# Fitting a minibinder around an arginine on succinate dehydrogenase

A lone arginine stands out in this binding site, a charged side chain beside a tryptophan on a largely hydrophobic, helical surface. The target is a succinate dehydrogenase sequence from Alphaproteobacteria, possibly a single domain, and the binder has 73 residues.

Target: MPVSRTKSLLAIATLALSGCVAGESMMQETTRSLARTAVNGAANHYLPGVNVSPYTDCVINNAQTGELMQLAQYASAGANGATQAWPVVRTIASRPEATQCLIQSLSATDLLKVGGASL

Starting binder: NLSKEEFKKLGLKLIFDYIDGDKEKAKETAKEIIKGLGSDNPDKSFDEAVAKNGPNAYKVLYEMAVEQVEKQN

Computed backbone of the complex, before any changes:
Amino acid sequence: MPVSRTKSLLAIATLALSGCVAGESMMQETTRSLARTAVNGAANHYLPGVNVSPYTDCVINNAQTGELMQLAQYASAGANGATQAWPVVRTIASRPEATQCLIQSLSATDLLKVGGASL
Amino acid sequence: NLSKEEFKKLGLKLIFDYIDGDKEKAKETAKEIIKGLGSDNPDKSFDEAVAKNGPNAYKVLYEMAVEQVEKQN
Repeated sequence: MPVSRTKSLLAIATLALSGCVAGESMMQETTRSLARTAVNGAANHYLPGVNVSPYTDCVINNAQTGELMQLAQYASAGANGATQAWPVVRTIASRPEATQCLIQSLSATDLLKVGGASL
Repeated sequence: NLSKEEFKKLGLKLIFDYIDGDKEKAKETAKEIIKGLGSDNPDKSFDEAVAKNGPNAYKVLYEMAVEQVEKQN
């Protein structure tokens, strides 16, 4: 029954293609997750006691692909990672879109906490 | 007079410049804040803030900017 073998080969090929797409999507999600960890680490290092979630989203959503990859490399380096990530975070946060996101996300109370933590 | 958003932007820029350790940029940003607060002579006002507050000058100027944000809410 050669038709049965042909159907089996098509099913295997279909699963293999789906697996490759899922694997690439998981790598993109992993890169963004690690980059988010690095941004949180940098923010927590320089801004202790501040809720950093609004900063992280503002930075990640305005980062270039290469910048996400750089940040992902720093995610596991602890305090050294935060110091290495800061120039990348600073560059992204200085973009008009990221700055506007930050301005809209931060309350006066949040700003007081940021100044107390860093100045 | 600067808007709430402009004071937030200057405040954040001061924080970034200070964390970078770029003393000249931080000083420039502090003078922009001082000008926004109404000073006709930001250079002199900055020197007076340093003389009065010492190492806390940047913190005091930042807090004054944040007070403008609160007043405009």

All structures and outcomes here come from computer prediction, so real binding may differ.

The binder meets the target with helices 1 and 4. Each mutant is built on, and compared with, the best design so far: the incumbent.

## 1. What does Y62N/E63D/E70D do on helix 4?

Prediction: The modelled interaction gets much weaker, with no reliable binding arrangement. Binder Y62 normally hydrogen-bonds to the backbone of target L111 and lies against L111, G115 and L119. Asparagine probably cannot cover that surface, though shortening the glutamates near target L112 and A108 may also matter.

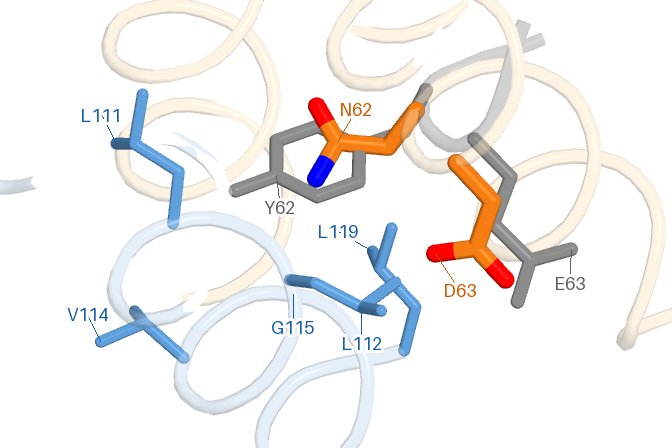
Y62N and E63D near target L111, L112, G115 and L119, with old side chains gray, new ones orange and target residues blue. These views use one predicted model apiece and draw its polar contacts as dashes; the text goes by what most predictions agree on, which may be fewer bonds.

## 2. How does helix 1 respond to K9M/D17S/I19L?

Prediction: The mutant underperforms badly in silico, and its placement is uncertain. Serine cannot reproduce binder D17's salt bridge to target R90. The other edits alter residues resting on target I103 (K9) and on Y46, W86 and S118 (I19), so the cause is unresolved.

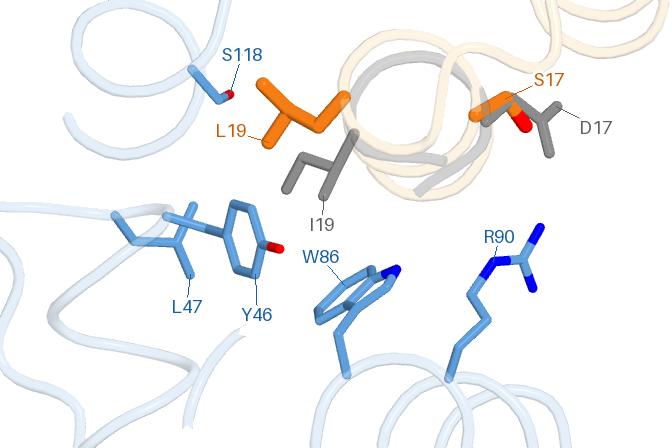
I19L and D17S, overlaid on the incumbent's pose, near target Y46, W86 and R90.

## 3. What follows from L14N/K59P?

Prediction: The predicted effect is strongly negative, leaving no dependable pose. Both original residues meet target L119, although L14 only grazes it. Proline may distort helix 4, while asparagine makes a hydrophobic position on helix 1 polar.

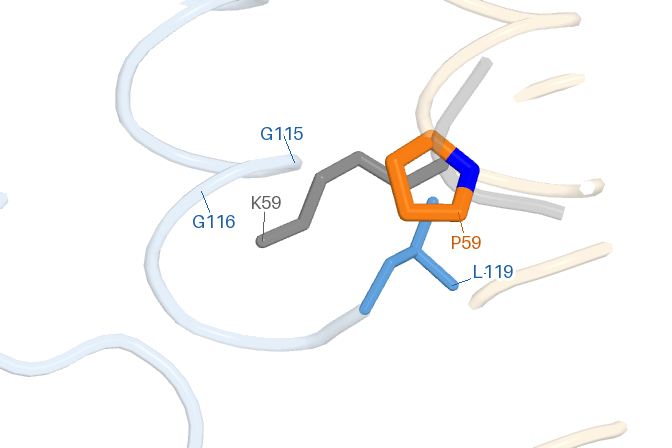
K59P, overlaid on the incumbent's pose, near target G115, G116 and L119.

## 4. Where does K8I/F16L lead?

Prediction: Predicted affinity is far lower, and no convincing complex forms. On helix 1, K8 donates hydrogen bonds to the backbone of target I103 and L106, which an isoleucine side chain cannot do. F16's ring spans target W86, R90 and A93, and leucine probably covers less.

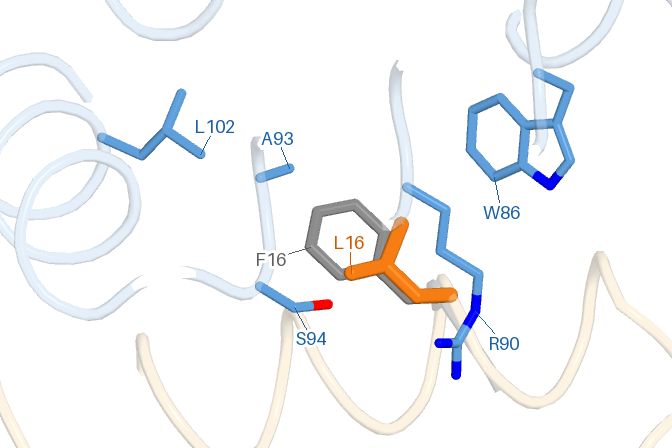
F16L beside target W86, R90 and A93.

## 5. What happens with I15F/I19L?

Prediction: The modelled interaction weakens sharply. The binder shifts: position 15 leaves target S118 and L119 for R90 and A93, keeping V114, while position 19 trades Y46, W86 and S118 for R90. Binder F7 and K8 find new contacts, but E5 and K9 lose target I103, and F16 loses W86. The bulky new ring may be pushing helix 1 out of place.

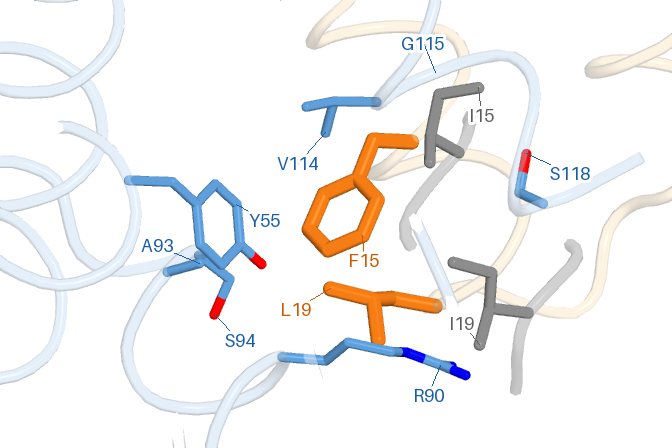
I15F and I19L near target R90, A93, V114 and S118.

## 6. How does E5W/I15S/I19V fare?

Prediction: It underperforms heavily in silico, without a trustworthy pose. Serine puts a polar group where binder I15 meets target V114, S118 and L119, and valine shortens the reach toward Y46 and W86. Tryptophan also adds bulk beside target I103. Any of these could contribute.

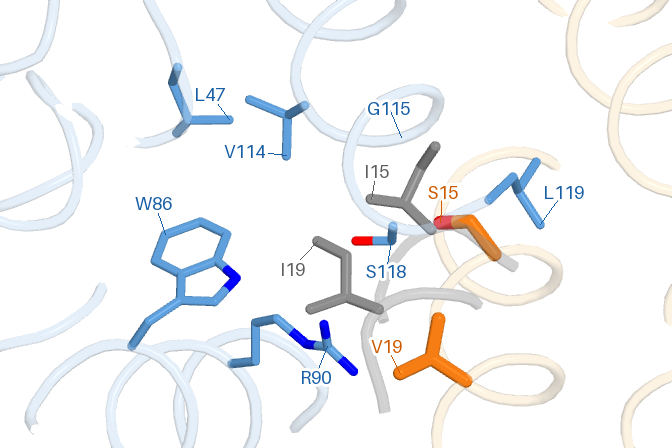
I15S and I19V near target W86, V114, S118 and L119.

## 7. What comes of L12V/D20M?

Prediction: Predicted affinity drops a long way, and the binder's position is unclear. On helix 1, D20 hydrogen-bonds to target W86 and forms a salt bridge with R90, roles that methionine is ill-suited to fill. Valine may also fall short of target L106 and L111, which L12 touches.

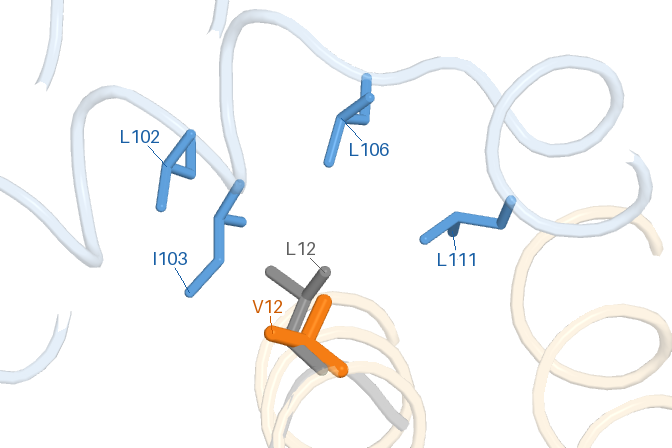
L12V, overlaid on the incumbent's pose, near target L102, L106 and L111.

## 8. What does K8R/K9A change?

Prediction: The predicted effect is large and negative. Binder R8 keeps the hydrogen bond to target I103's backbone but loses the one to L106, and A9 only brushes T99 and I103. Binder I15 also loses target S118, and V66 loses A108 and L111. Positive charge at position 8 seems insufficient alone, though the shortened neighbour may share responsibility.

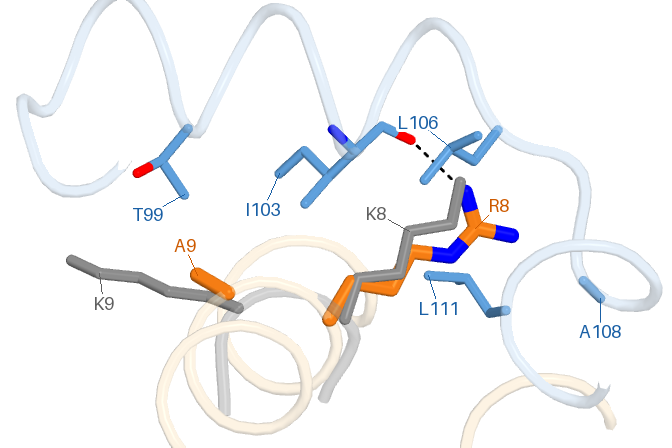
K8R and K9A beside target T99, I103 and L106.

## 9. What about I19V/D20L/E63D?

Prediction: The modelled interaction is much weaker, with no settled arrangement. Leucine removes binder D20's polar pairing with target W86 and R90, while valine trims the adjacent hydrophobic contact. These seem likelier causes than shortening E63, which hardly reaches target L112.

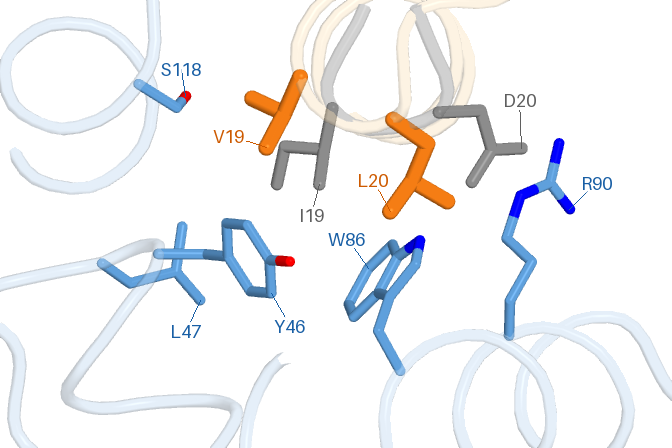
I19V and D20L, overlaid on the incumbent's pose, near target Y46, W86 and R90.

## 10. How does the site take L12W/D17Y/V69F?

Prediction: Predicted affinity is much lower, and the docking is unreliable. Tryptophan may crowd target L106 and L111, tyrosine removes a negative charge facing R90, and phenylalanine enlarges a residue at the fringe near A108.

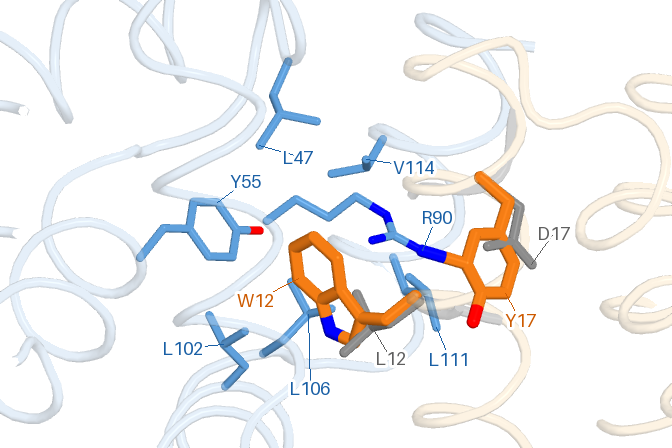
L12W and D17Y near target R90, L106 and L111.

## 11. What is the effect of I19Q/T29V?

Prediction: The mutant falls far behind the incumbent in silico. Binder Q19 hydrogen-bonds to target R90 and S118 but abandons Y46 and W86. Despite new contacts elsewhere, binder F16 loses target W86, Y18 loses S118 and K8 loses its bond to L106. The added hydrogen bonds apparently do not repay these losses. Position 29, on helix 2, has no lasting target contact but could affect the fold.

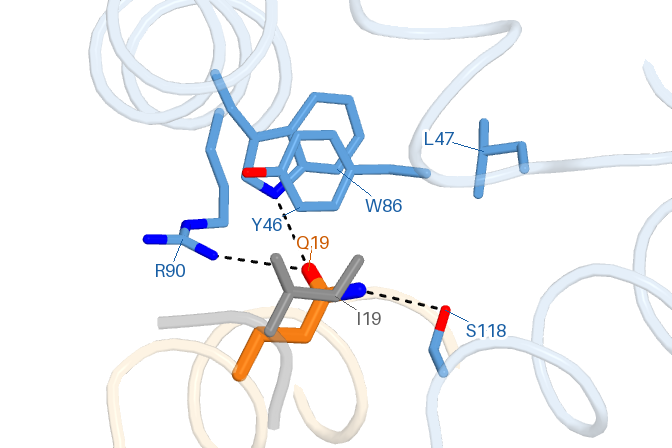
I19Q among target Y46, W86, R90 and S118.

## 12. What does Y62F/E70V do?

Prediction: The predicted effect is negative. Binder F62 keeps the ring's contacts and adds target L112, but without a hydroxyl it loses the hydrogen bond to L111's backbone. V70 only skims target A108. The ring may explain why this setback is milder than the one involving Y62N, though the accompanying edits differ.

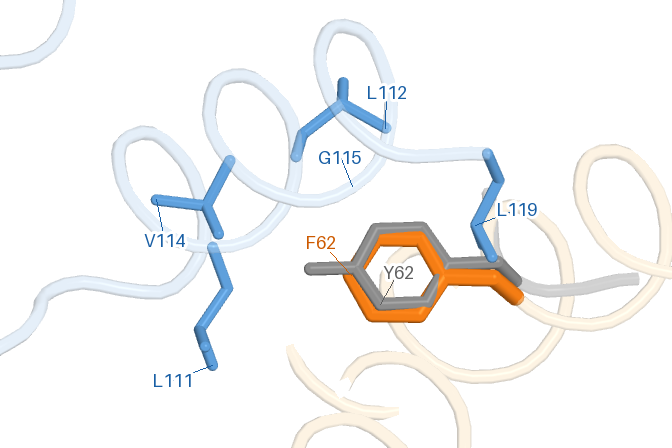
Y62F against target L111, L112, G115 and L119.

## 13. How does E5L/I19F/D20N compare?

Prediction: The modelled interaction gets far weaker, and no credible pose emerges. Asparagine can hydrogen-bond but lacks the charge to pair with target R90. Phenylalanine may crowd target Y46 and W86, and the role of leucine beside I103 is unknown.

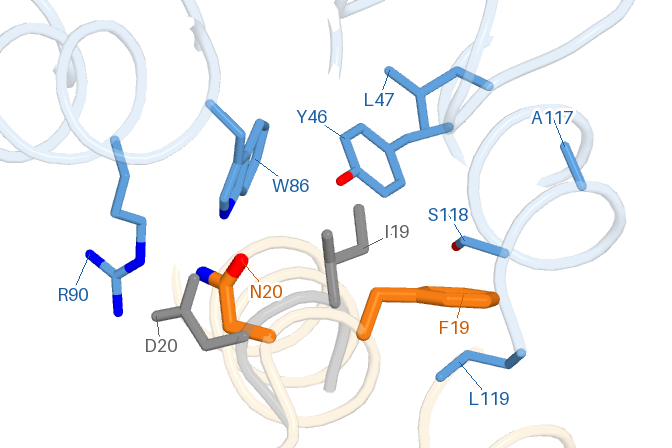
I19F and D20N, overlaid on the incumbent's pose, near target Y46, W86 and R90.

## 14. Where does E5D/I15V leave the design?

Prediction: Predicted affinity is higher, and this mutant becomes the incumbent. Binder D5 still touches target I103, and K9 gains T99. V15 keeps target V114 and L119 but releases S118. Both edits shorten a side chain while preserving its chemistry, which may let helix 1 sit more comfortably. Neither can be credited alone.

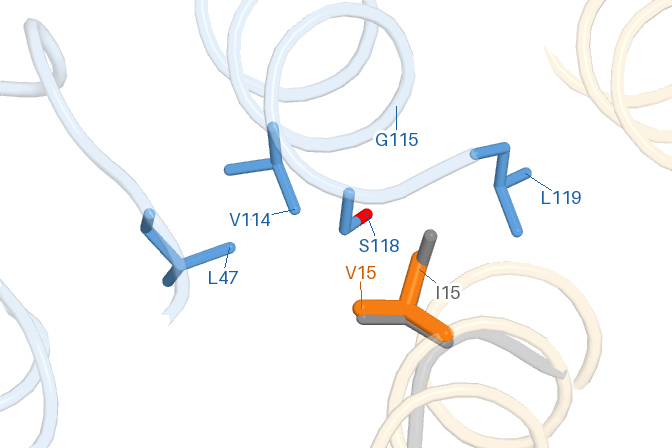
I15V beside target V114, S118 and L119.

## 15. What results from D5Q/D17L?

Prediction: It underperforms the new incumbent by a wide margin in silico. Binder Q5 stays on target I103, whereas L17 loses the salt bridge to R90 and makes no lasting contact instead. That lost pairing is the likeliest explanation, although position 5 also gives up its charge.

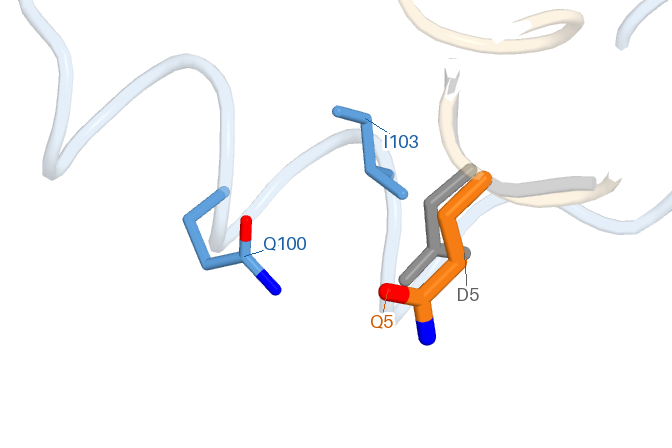
D5Q beside target Q100 and I103.

## 16. What happens with L12I/K13R/Y18V?

Prediction: The predicted effect is severely negative, with no well-defined complex. Valine removes the ring that binder Y18 lays on target S118 and L119. Isoleucine reshapes the contact with target L106 and L111, while K13 has no persistent target contact to lose.

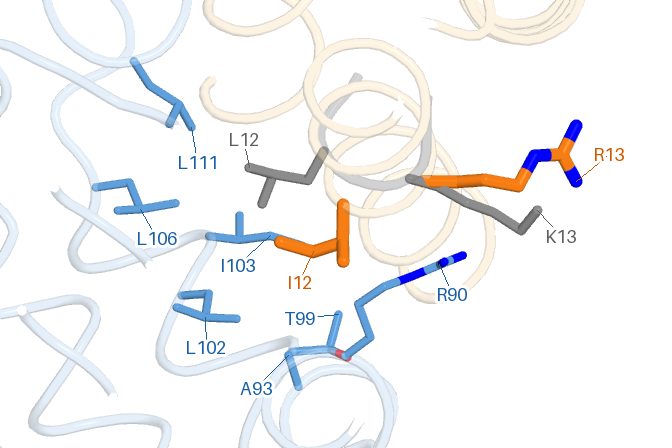
L12I and K13R near target R90, L102, L106 and L111.

## 17. How does L12I/N56K/V69I fare?

Prediction: The modelled interaction gets stronger, and the mutant takes over as incumbent. Binder I12 keeps target L106 and swaps L111 for L102, perhaps a better fit for its branched shape. On helix 4, K56 makes no steady contact, I69 only grazes target A108 and L111, and V66 loses L111. These contacts do not clearly explain the gain. L12I is evidently tolerated here, casting suspicion on Y18V or K13R in the previous mutant.

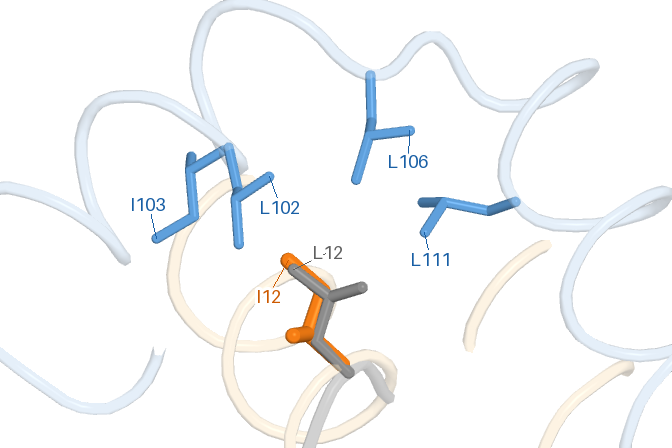
L12I among target L102, I103, L106 and L111.

## What does this target want from a binder?

The best design carries E5D/L12I/I15V/N56K/V69I. It far outperforms the start in silico, with a confidently predicted interface.

Final binder: NLSKDEFKKLGIKLVFDYIDGDKEKAKETAKEIIKGLGSDNPDKSFDEAVAKNGPKAYKVLYEMAVEQIEKQN

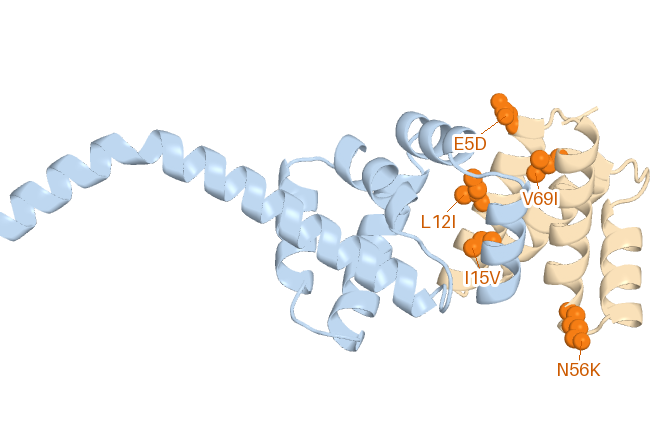
The final complex, with the target pale blue, the binder pale orange and the changed side chains as orange spheres.

Every mutant combines edits, so preferences at single positions remain inferences.

On helix 1, the predictions favor aspartates at binder positions 17 and 20, both pairing with target R90 and the latter also bonding to W86. Beside them, they favor F16 against target W86, R90 and A93, I19 against Y46 and W86, and Y18 over S118 and L119. Modest branched side chains suit positions 12 and 15: isoleucine on target L102 and L106, and valine on V114. Binder D5, K8 and K9 gather around target I103, with K8 bonding to the backbone there and at L106.

On helix 4, they favor tyrosine at 62, whose ring covers target L111, G115 and L119 while its hydroxyl can bond to the backbone. Binder K59, V66 and E70 extend that face over target L119, L112 and A108.

The predictions argue against neutralizing positions 17 or 20, replacing K8 or I19, removing the rings at 16, 18 or 62, adding aromatic bulk at 12 or 15, and placing proline in helix 4.